Nanobody recognition of a helical face of ribosomal protein uL22c

A methionine, flanked by leucines and further methionines, sits at the heart of a largely helical site on uL22c, a large ribosomal subunit protein from Glaucocystis. Basic side chains border this hydrophobic patch. The binder considered here is a 123-residue nanobody. All structures and binding effects that follow are computed, and none is measured.

Target sequence: MIKKPVVKDNVVEVKATLRYLRTSPYKVQRILDQIRGRSYAEALMILMMLPYRASRLVLKLLLSAIANAKNRLNLNDPTQLIVNKTYVDQAPDFKRFRARARGRGYPIQKPSCHITIILECTK

Starting nanobody: QVQLQESGGGLVQAGGSLRLTCALSERGSSIELMGWFRQPPGKEREFVASLIPSIGVPHYTDSVKGRFTISRDNAENTLYLQMNSLKTEDTAVYYCAAAADDDDDDDDLYIYWGQGTQVTVSS

Predicted complex (target, then binder):
Amino acid sequence: MIKKPVVKDNVVEVKATLRYLRTSPYKVQRILDQIRGRSYAEALMILMMLPYRASRLVLKLLLSAIANAKNRLNLNDPTQLIVNKTYVDQAPDFKRFRARARGRGYPIQKPSCHITIILECTK
Amino acid sequence: QVQLQESGGGLVQAGGSLRLTCALSERGSSIELMGWFRQPPGKEREFVASLIPSIGVPHYTDSVKGRFTISRDNAENTLYLQMNSLKTEDTAVYYCAAAADDDDDDDDLYIYWGQGTQVTVSS
Repeated sequence: MIKKPVVKDNVVEVKATLRYLRTSPYKVQRILDQIRGRSYAEALMILMMLPYRASRLVLKLLLSAIANAKNRLNLNDPTQLIVNKTYVDQAPDFKRFRARARGRGYPIQKPSCHITIILECTK
Repeated sequence: QVQLQESGGGLVQAGGSLRLTCALSERGSSIELMGWFRQPPGKEREFVASLIPSIGVPHYTDSVKGRFTISRDNAENTLYLQMNSLKTEDTAVYYCAAAADDDDDDDDLYIYWGQGTQVTVSS
């Protein structure tokens, strides 16, 4: 289902969400804090420069949100897009089985999360 | 996997022009974001320009707007930076960069950097 832009007081918002990402919500929160309130171009630059795997996941989500915003709003110049809101929600851990010598292994649990980015554009 | 090679740097007098070229070698990779960064003498690496290939939208840092143009030649798999009205403060090592989705089975983007090309603007 295509998500409708939110319009409030000459502001248009576009939301993008990735669910069940195989990364820690704590790591993601730190990255999101660095891009909140910045223009999309500044956010892209920050995410490209950060050395973390989680920043590359956030980068991929941001690029998707920009593409959606351009298409839905028919923007010729998305330079006014701002990363307005970002948040991460904890998701259920996913299970891994770690094999060891003699075929014995044990379960491990890895964190997962949902990431949301909301872009805004003023008319 | 992506390999990047910059060329076109050199010595130019203020007010002059240069065109930087970044040859991209991609095999099994999808480039999601490309750009130019620079490192002035004694300073940290900074953003210059970016291009989102899927939507063709460029972005520039304020200090180069109207003077620099980023573009891509899809047939030649080449990224360009046309630099006009050069100033002495444009002196830096210029780096080409790309974020790409390799053909691996994960969701990660990988960040690739070139080795840099020196641009020197004399007064």

Numbering runs sequentially along each chain rather than by an antibody scheme. Initially, binder Leu33 and Phe37 meet that central methionine, target Met48, while CDR2 reaches toward target Lys70 and Pro78 and an acidic CDR3 engages target Arg53 and Lys60. Each mutant derives from, and is compared with, the best design so far, called the parent.

(1) Leu33Trp, Asp108Tyr and Leu109Gln are together expected to weaken the complex greatly. In the parent, binder Leu33 covers target Leu44 and Met48, Asp108 pairs with target Arg53, and Leu109 lies against target Leu59 and Lys60. The mutant cannot be placed reliably, so its contacts are unknown. Disturbing both hydrophobic packing and an ion pair may be too much at once.

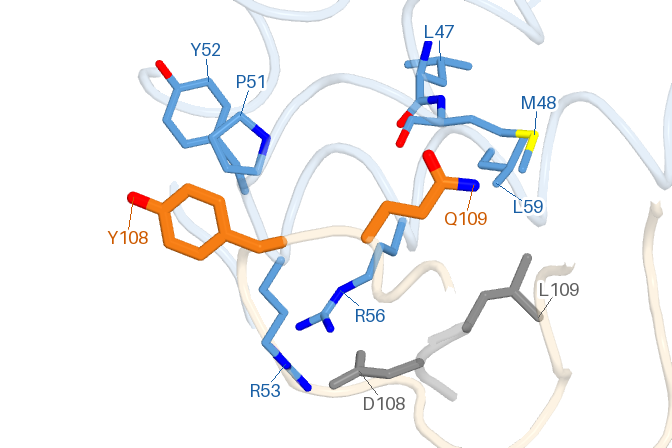
Leu109Gln and Asp108Tyr overlaid on the parent's pose near target Arg53, Arg56 and Leu59, with old side chains gray, new ones orange and target residues blue. Each close-up shows one of several predicted models, with close polar atoms joined by dashes; some don't hold up in repeat predictions, and the text doesn't count them.

(2) Leu33Arg, Leu109Phe and Tyr110Glu bring a possible large loss of affinity. Again no dependable pose emerges. Binder Tyr110 only grazes target Arg56 in the parent, so suspicion falls more on the two leucines, particularly on introducing a charge against target Leu44 and Met48.

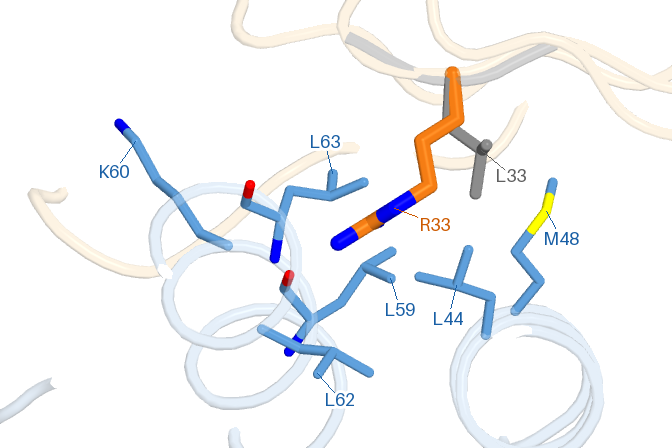
Leu33Arg overlaid on the parent's pose near target Leu44, Met48 and Leu63.

(3) With Val57Leu and Asp107His, predicted affinity goes up. The longer leucine in CDR2 keeps valine's contact with target Pro78 and also reaches target Tyr40. Binder His107 gives up a backbone hydrogen bond with target Lys60, but binder Glu32 gains a salt bridge to that lysine. Broader nonpolar contact may explain the gain, although neither edit is tested alone. This mutant becomes the parent.

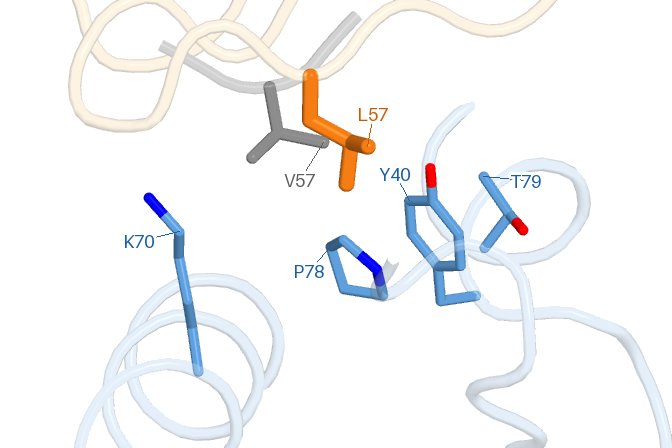
Val57Leu beside target Tyr40 and Pro78.

(4) The mutant with Leu57Lys, Asp108Thr and Ile111Tyr should bind less tightly than the parent. The lysine leaves target Tyr40 and Pro78, and the threonine cannot keep the salt bridge to target Arg53. Binder Tyr111 adds a hydrogen bond to the backbone of target Leu47, yet binder Leu33 and Phe37 lose target Met48 and Met49, respectively. The ring may displace existing packing at the centre.

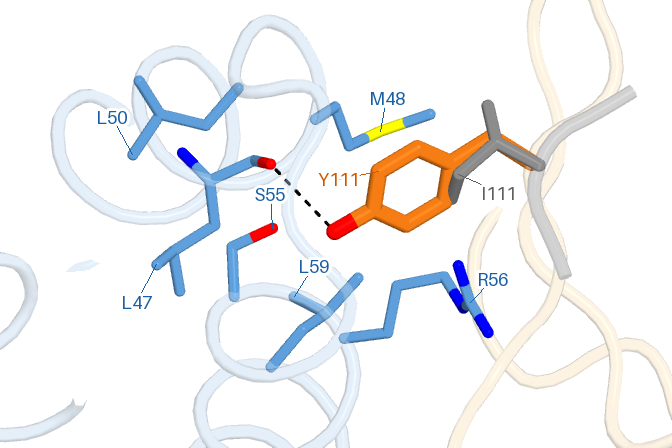
Ile111Tyr among target Leu47, Met48, Arg56 and Leu59.

(5) The complex bearing Ile52Leu, Asp101Asn and Ile111Phe is likely looser than the parent's. Binder Leu52 retains target Leu63 and Ile66 but loses Leu44, and the neutral Asn101 forfeits the salt bridge to target Lys60. Binder Phe111 extends to target Leu59, apparently without compensating.

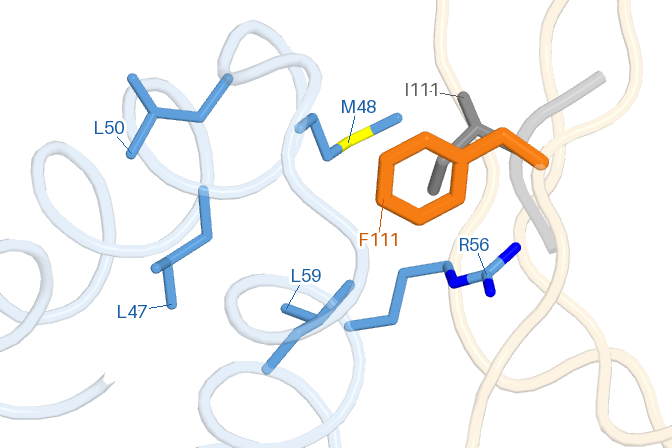
Ile111Phe near target Met48, Arg56 and Leu59.

(6) Ala97Trp and Leu109Trp are expected to weaken binding. Both indoles find new partners, the first packing against target Met48 and Leu59, the second adding target Leu63. However, binder Leu33 loses target Met48 and binder Glu32 loses its salt bridge, suggesting that the added bulk disturbs its neighbours.

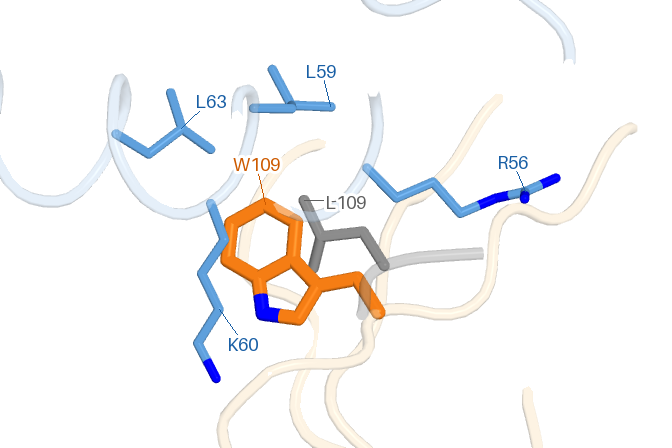
Leu109Trp beside target Leu59, Lys60 and Leu63.

(7) Leu57Lys, His59Thr and Ala98Ile probably make little difference to affinity. The lysine trades target Tyr40 and Pro78 for Asp77, while the threonine exchanges packing on target Ala41 for a hydrogen bond to Tyr40. Binder Ile98, like alanine, only brushes target Met48. Binder Ser54 and Ile55 gain contacts as Glu32 loses its salt bridge, so CDR2 seems able to rearrange at little net cost.

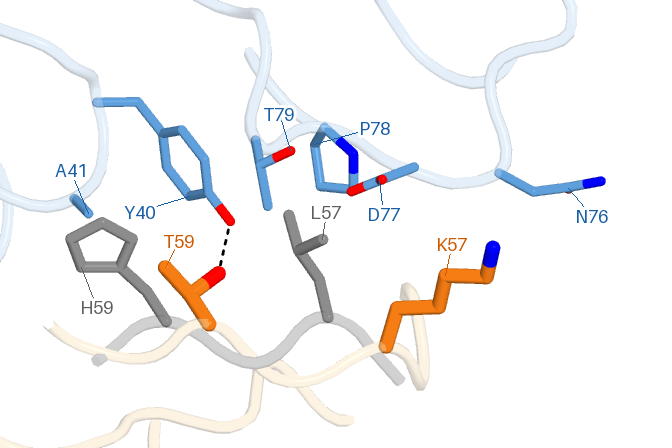
Leu57Lys and His59Thr near target Tyr40, Ala41, Asp77 and Pro78.

(8) Predicted affinity falls sharply with Ile52Lys and Ile111Thr. No credible pose is obtained. In the parent, binder Ile52 rests on target Leu44, Leu63 and Ile66, and Ile111 on target Met48 and Arg56. Charged or polar replacements would plausibly pay to shed water in these largely nonpolar surroundings.

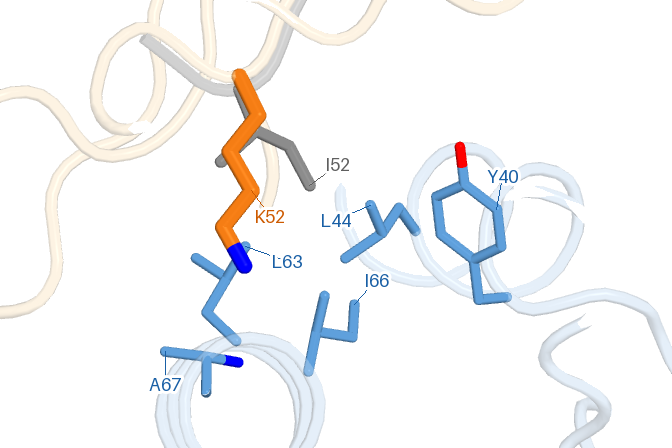
Ile52Lys overlaid on the parent's pose near target Leu44, Leu63 and Ile66.

(9) The Glu32Lys, Ala99Leu and Leu109Trp mutant should bind more weakly than the parent. The charge reversal removes one salt bridge to target Lys60, and the one from binder Asp101 also disappears. Binder Leu99 settles against target Leu59, which Trp109 leaves while gaining a backbone hydrogen bond with target Arg56. Binder Asp108 loses packing too, suggesting a broadly disturbed CDR3.

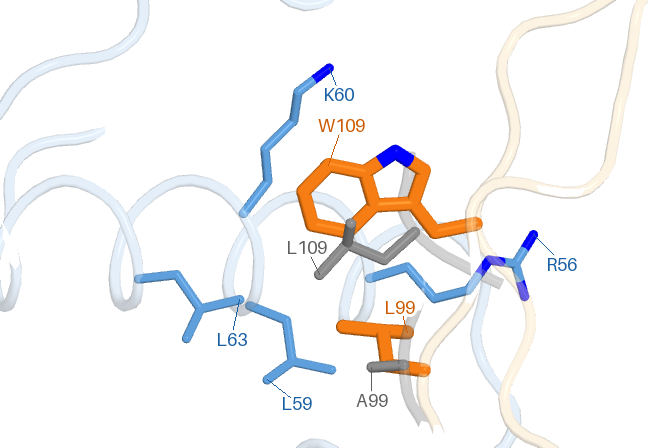
Leu109Trp and Ala99Leu near target Arg56, Leu59 and Lys60.

(10) With Glu32Gln, Asp108Ala and Ile111Val, the complex is likely tighter. The first two edits remove salt bridges to target Lys60 and Arg53, but binder Asp105 takes over Arg53 and Asp106 gains a backbone hydrogen bond with Lys60. Binder Ala108 still touches target Leu57, and Val111 keeps target Met48. Smaller side chains may let CDR3 settle more comfortably. All three edits pass into the new parent.

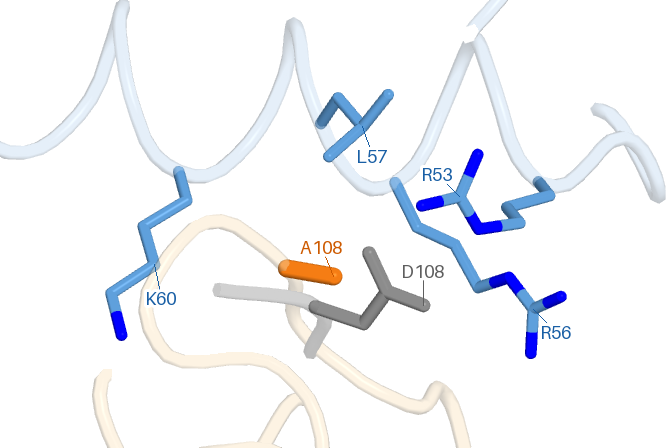
Asp108Ala near target Arg53, Arg56 and Leu57.

(11) Asp102Ser and Asp106Pro are expected to leave binding essentially unchanged. Binder position 102 has no lasting contact in either form. Proline preserves the backbone hydrogen bond with target Lys60, implying that this bond does not need the aspartate side chain.

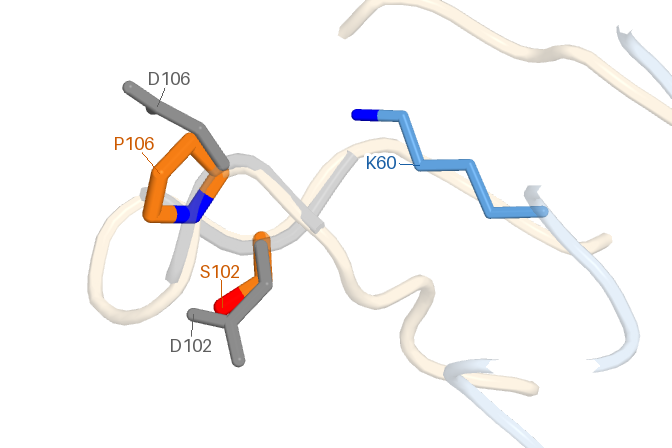
Asp106Pro and Asp102Ser with target Lys60.

(12) Ser29Asp and Met34Leu appear neutral for computed affinity. Neither CDR1 position engages the target consistently before or after editing, which fits the lack of effect.

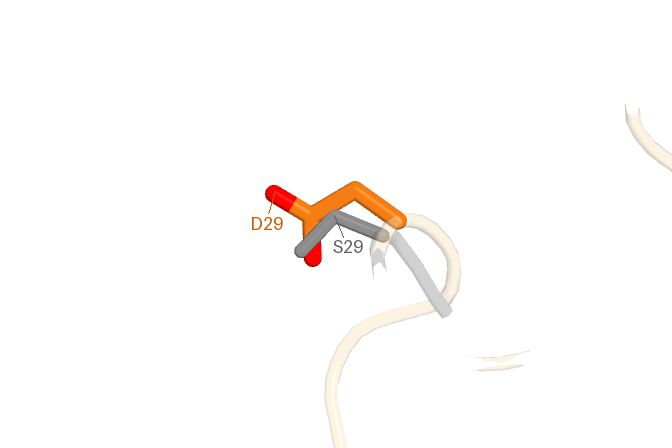
Ser29Asp, with no target residue near enough to draw.

(13) Predicted affinity goes down with Ile52Leu, His59Leu and Asp105Leu. Binder Leu52 loses target Ile66, and Leu105 abandons the salt bridge to target Arg53 without finding another partner. Binder Leu59 adds target Tyr40 and Thr79, but neighbouring binder Leu57 loses Tyr40. Both mutants containing Ile52Leu thus shed a contact there, hinting that isoleucine's branching fits better.

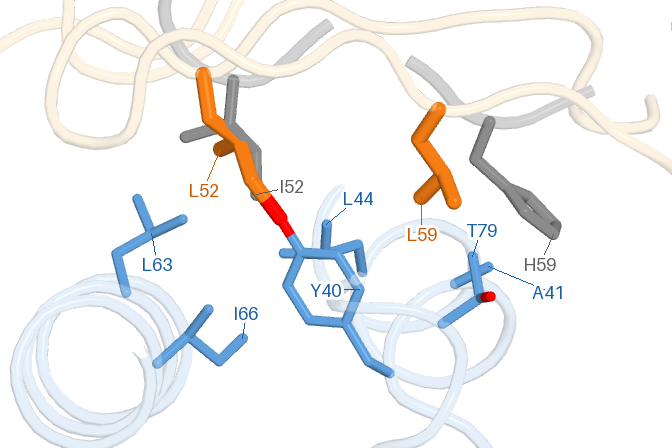
His59Leu and Ile52Leu near target Tyr40, Ala41, Leu63 and Ile66.

(14) The Pro58Tyr and Ala108Tyr mutant should bind about as well as the parent. Binder position 58 remains marginal to target Tyr40. Binder Tyr108 packs against and hydrogen-bonds to target Arg53, while binder Asp105 loses its salt bridge there. One partner seemingly replaces another, and this position evidently has room for a ring.

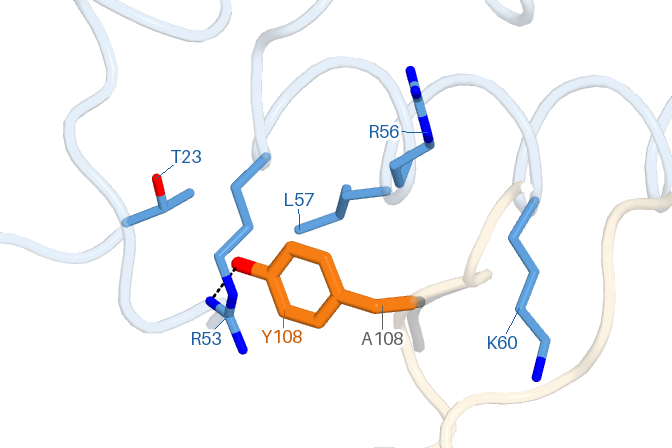
Ala108Tyr beside target Arg53 and Leu57.

(15) The complex bearing Asp101Glu, His107Asp and Tyr110Asp is likely little different from the parent's. The glutamate loses the salt bridge to target Lys60. Where histidine covers target Leu18 and Leu21, binder Asp107 keeps only Leu21, and position 110 stays clear of the target. These losses appear dispensable, though the contacts do not show why.

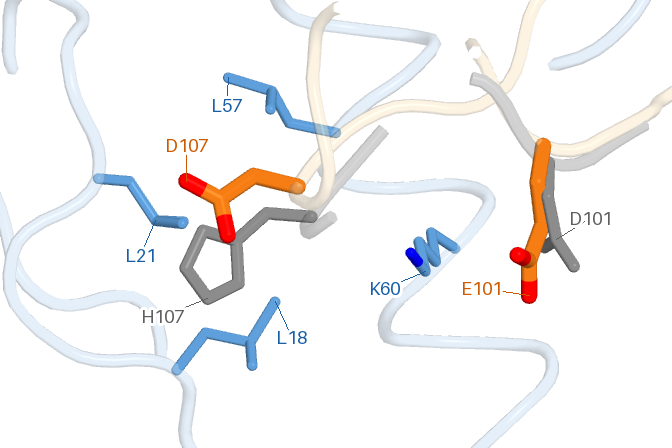
His107Asp and Asp101Glu near target Leu18, Leu21 and Lys60.

(16) Ile52Glu, Leu109Ile and Tyr110Phe are expected to weaken the complex severely. The glutamate largely withdraws from target Leu63 and Ile66, which offer a carboxylate no partner. Binder Ile109 keeps its packing but loses leucine's main-chain hydrogen bond with target Arg56, and Phe110 only skims that arginine. Binder Asp105 and Asp106 also lose their polar contacts. Charge at position 52 is a plausible cause, although it is not isolated.

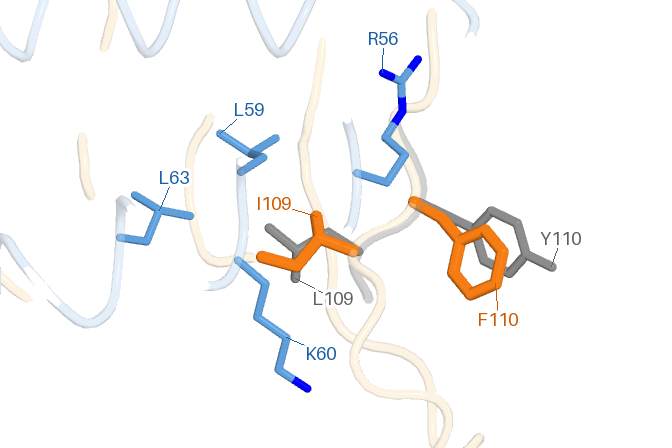
Leu109Ile and Tyr110Phe near target Arg56, Leu59 and Lys60.

(17) Leu33Tyr, Ala98Val and Tyr110Asp bring a possible gain in affinity. The tyrosine keeps target Leu44 and Met48 but releases Leu63, binder Val98 only grazes target Met48, and Asp110 makes no persistent contact. Binder Phe37 loses target Met48, and binder Leu57 loses target Tyr40. The contacts therefore do not explain the gain, though an aromatic face may suit the methionine. All three edits are retained.

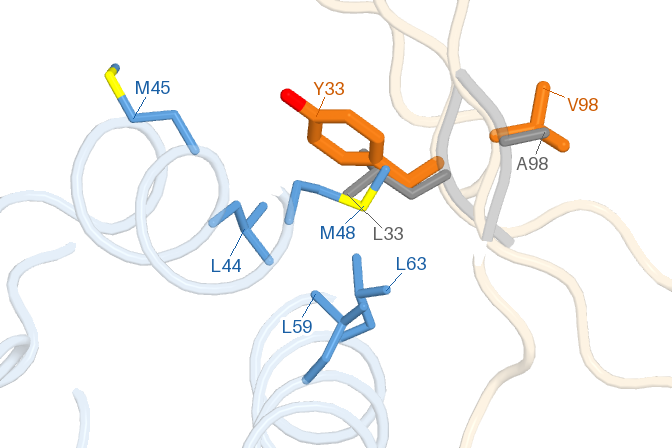
Leu33Tyr and Ala98Val near target Leu44, Met45 and Met48.

This last mutant is the best overall, with a confidently modelled interface and predicted binding far stronger than at the start. It carries Glu32Gln, Leu33Tyr, Val57Leu, Ala98Val, Asp107His, Asp108Ala, Tyr110Asp and Ile111Val.

Final nanobody: QVQLQESGGGLVQAGGSLRLTCALSERGSSIQYMGWFRQPPGKEREFVASLIPSIGLPHYTDSVKGRFTISRDNAENTLYLQMNSLKTEDTAVYYCAVAADDDDDDHALDVYWGQGTQVTVSS

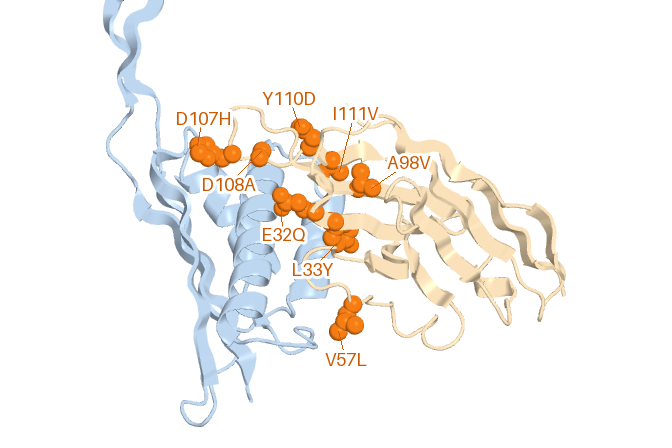
The final complex, with the target pale blue, the binder pale orange and side chains that differ from the start as orange spheres.

The predictions favor continuous hydrophobic cover of target Leu44, Met45, Met48 and Met49, supplied by binder Tyr33, Ile52 and Val111 and the framework aromatics Phe37, Phe47 and Trp113. They also favor leucine at binder position 109, lying on target Leu59 and Lys60 with its main chain bonded to Arg56. At the margins, binder Ile55 and Leu57 provide aliphatic contact around target Asp77 and Pro78, His107 covers target Leu18 and Leu21, and Asp101 pairs with target Lys60, although individual salt bridges seem expendable. Binder position 108 accepts alanine or tyrosine, and positions 29, 34, 58, 102 and 106 appear permissive. Since edits come in groups, the cautions remain inferences: the predictions argue against charge at binder positions 33 and 52, replacement of Leu109, tryptophan at 97, and aromatic or polar side chains at 111.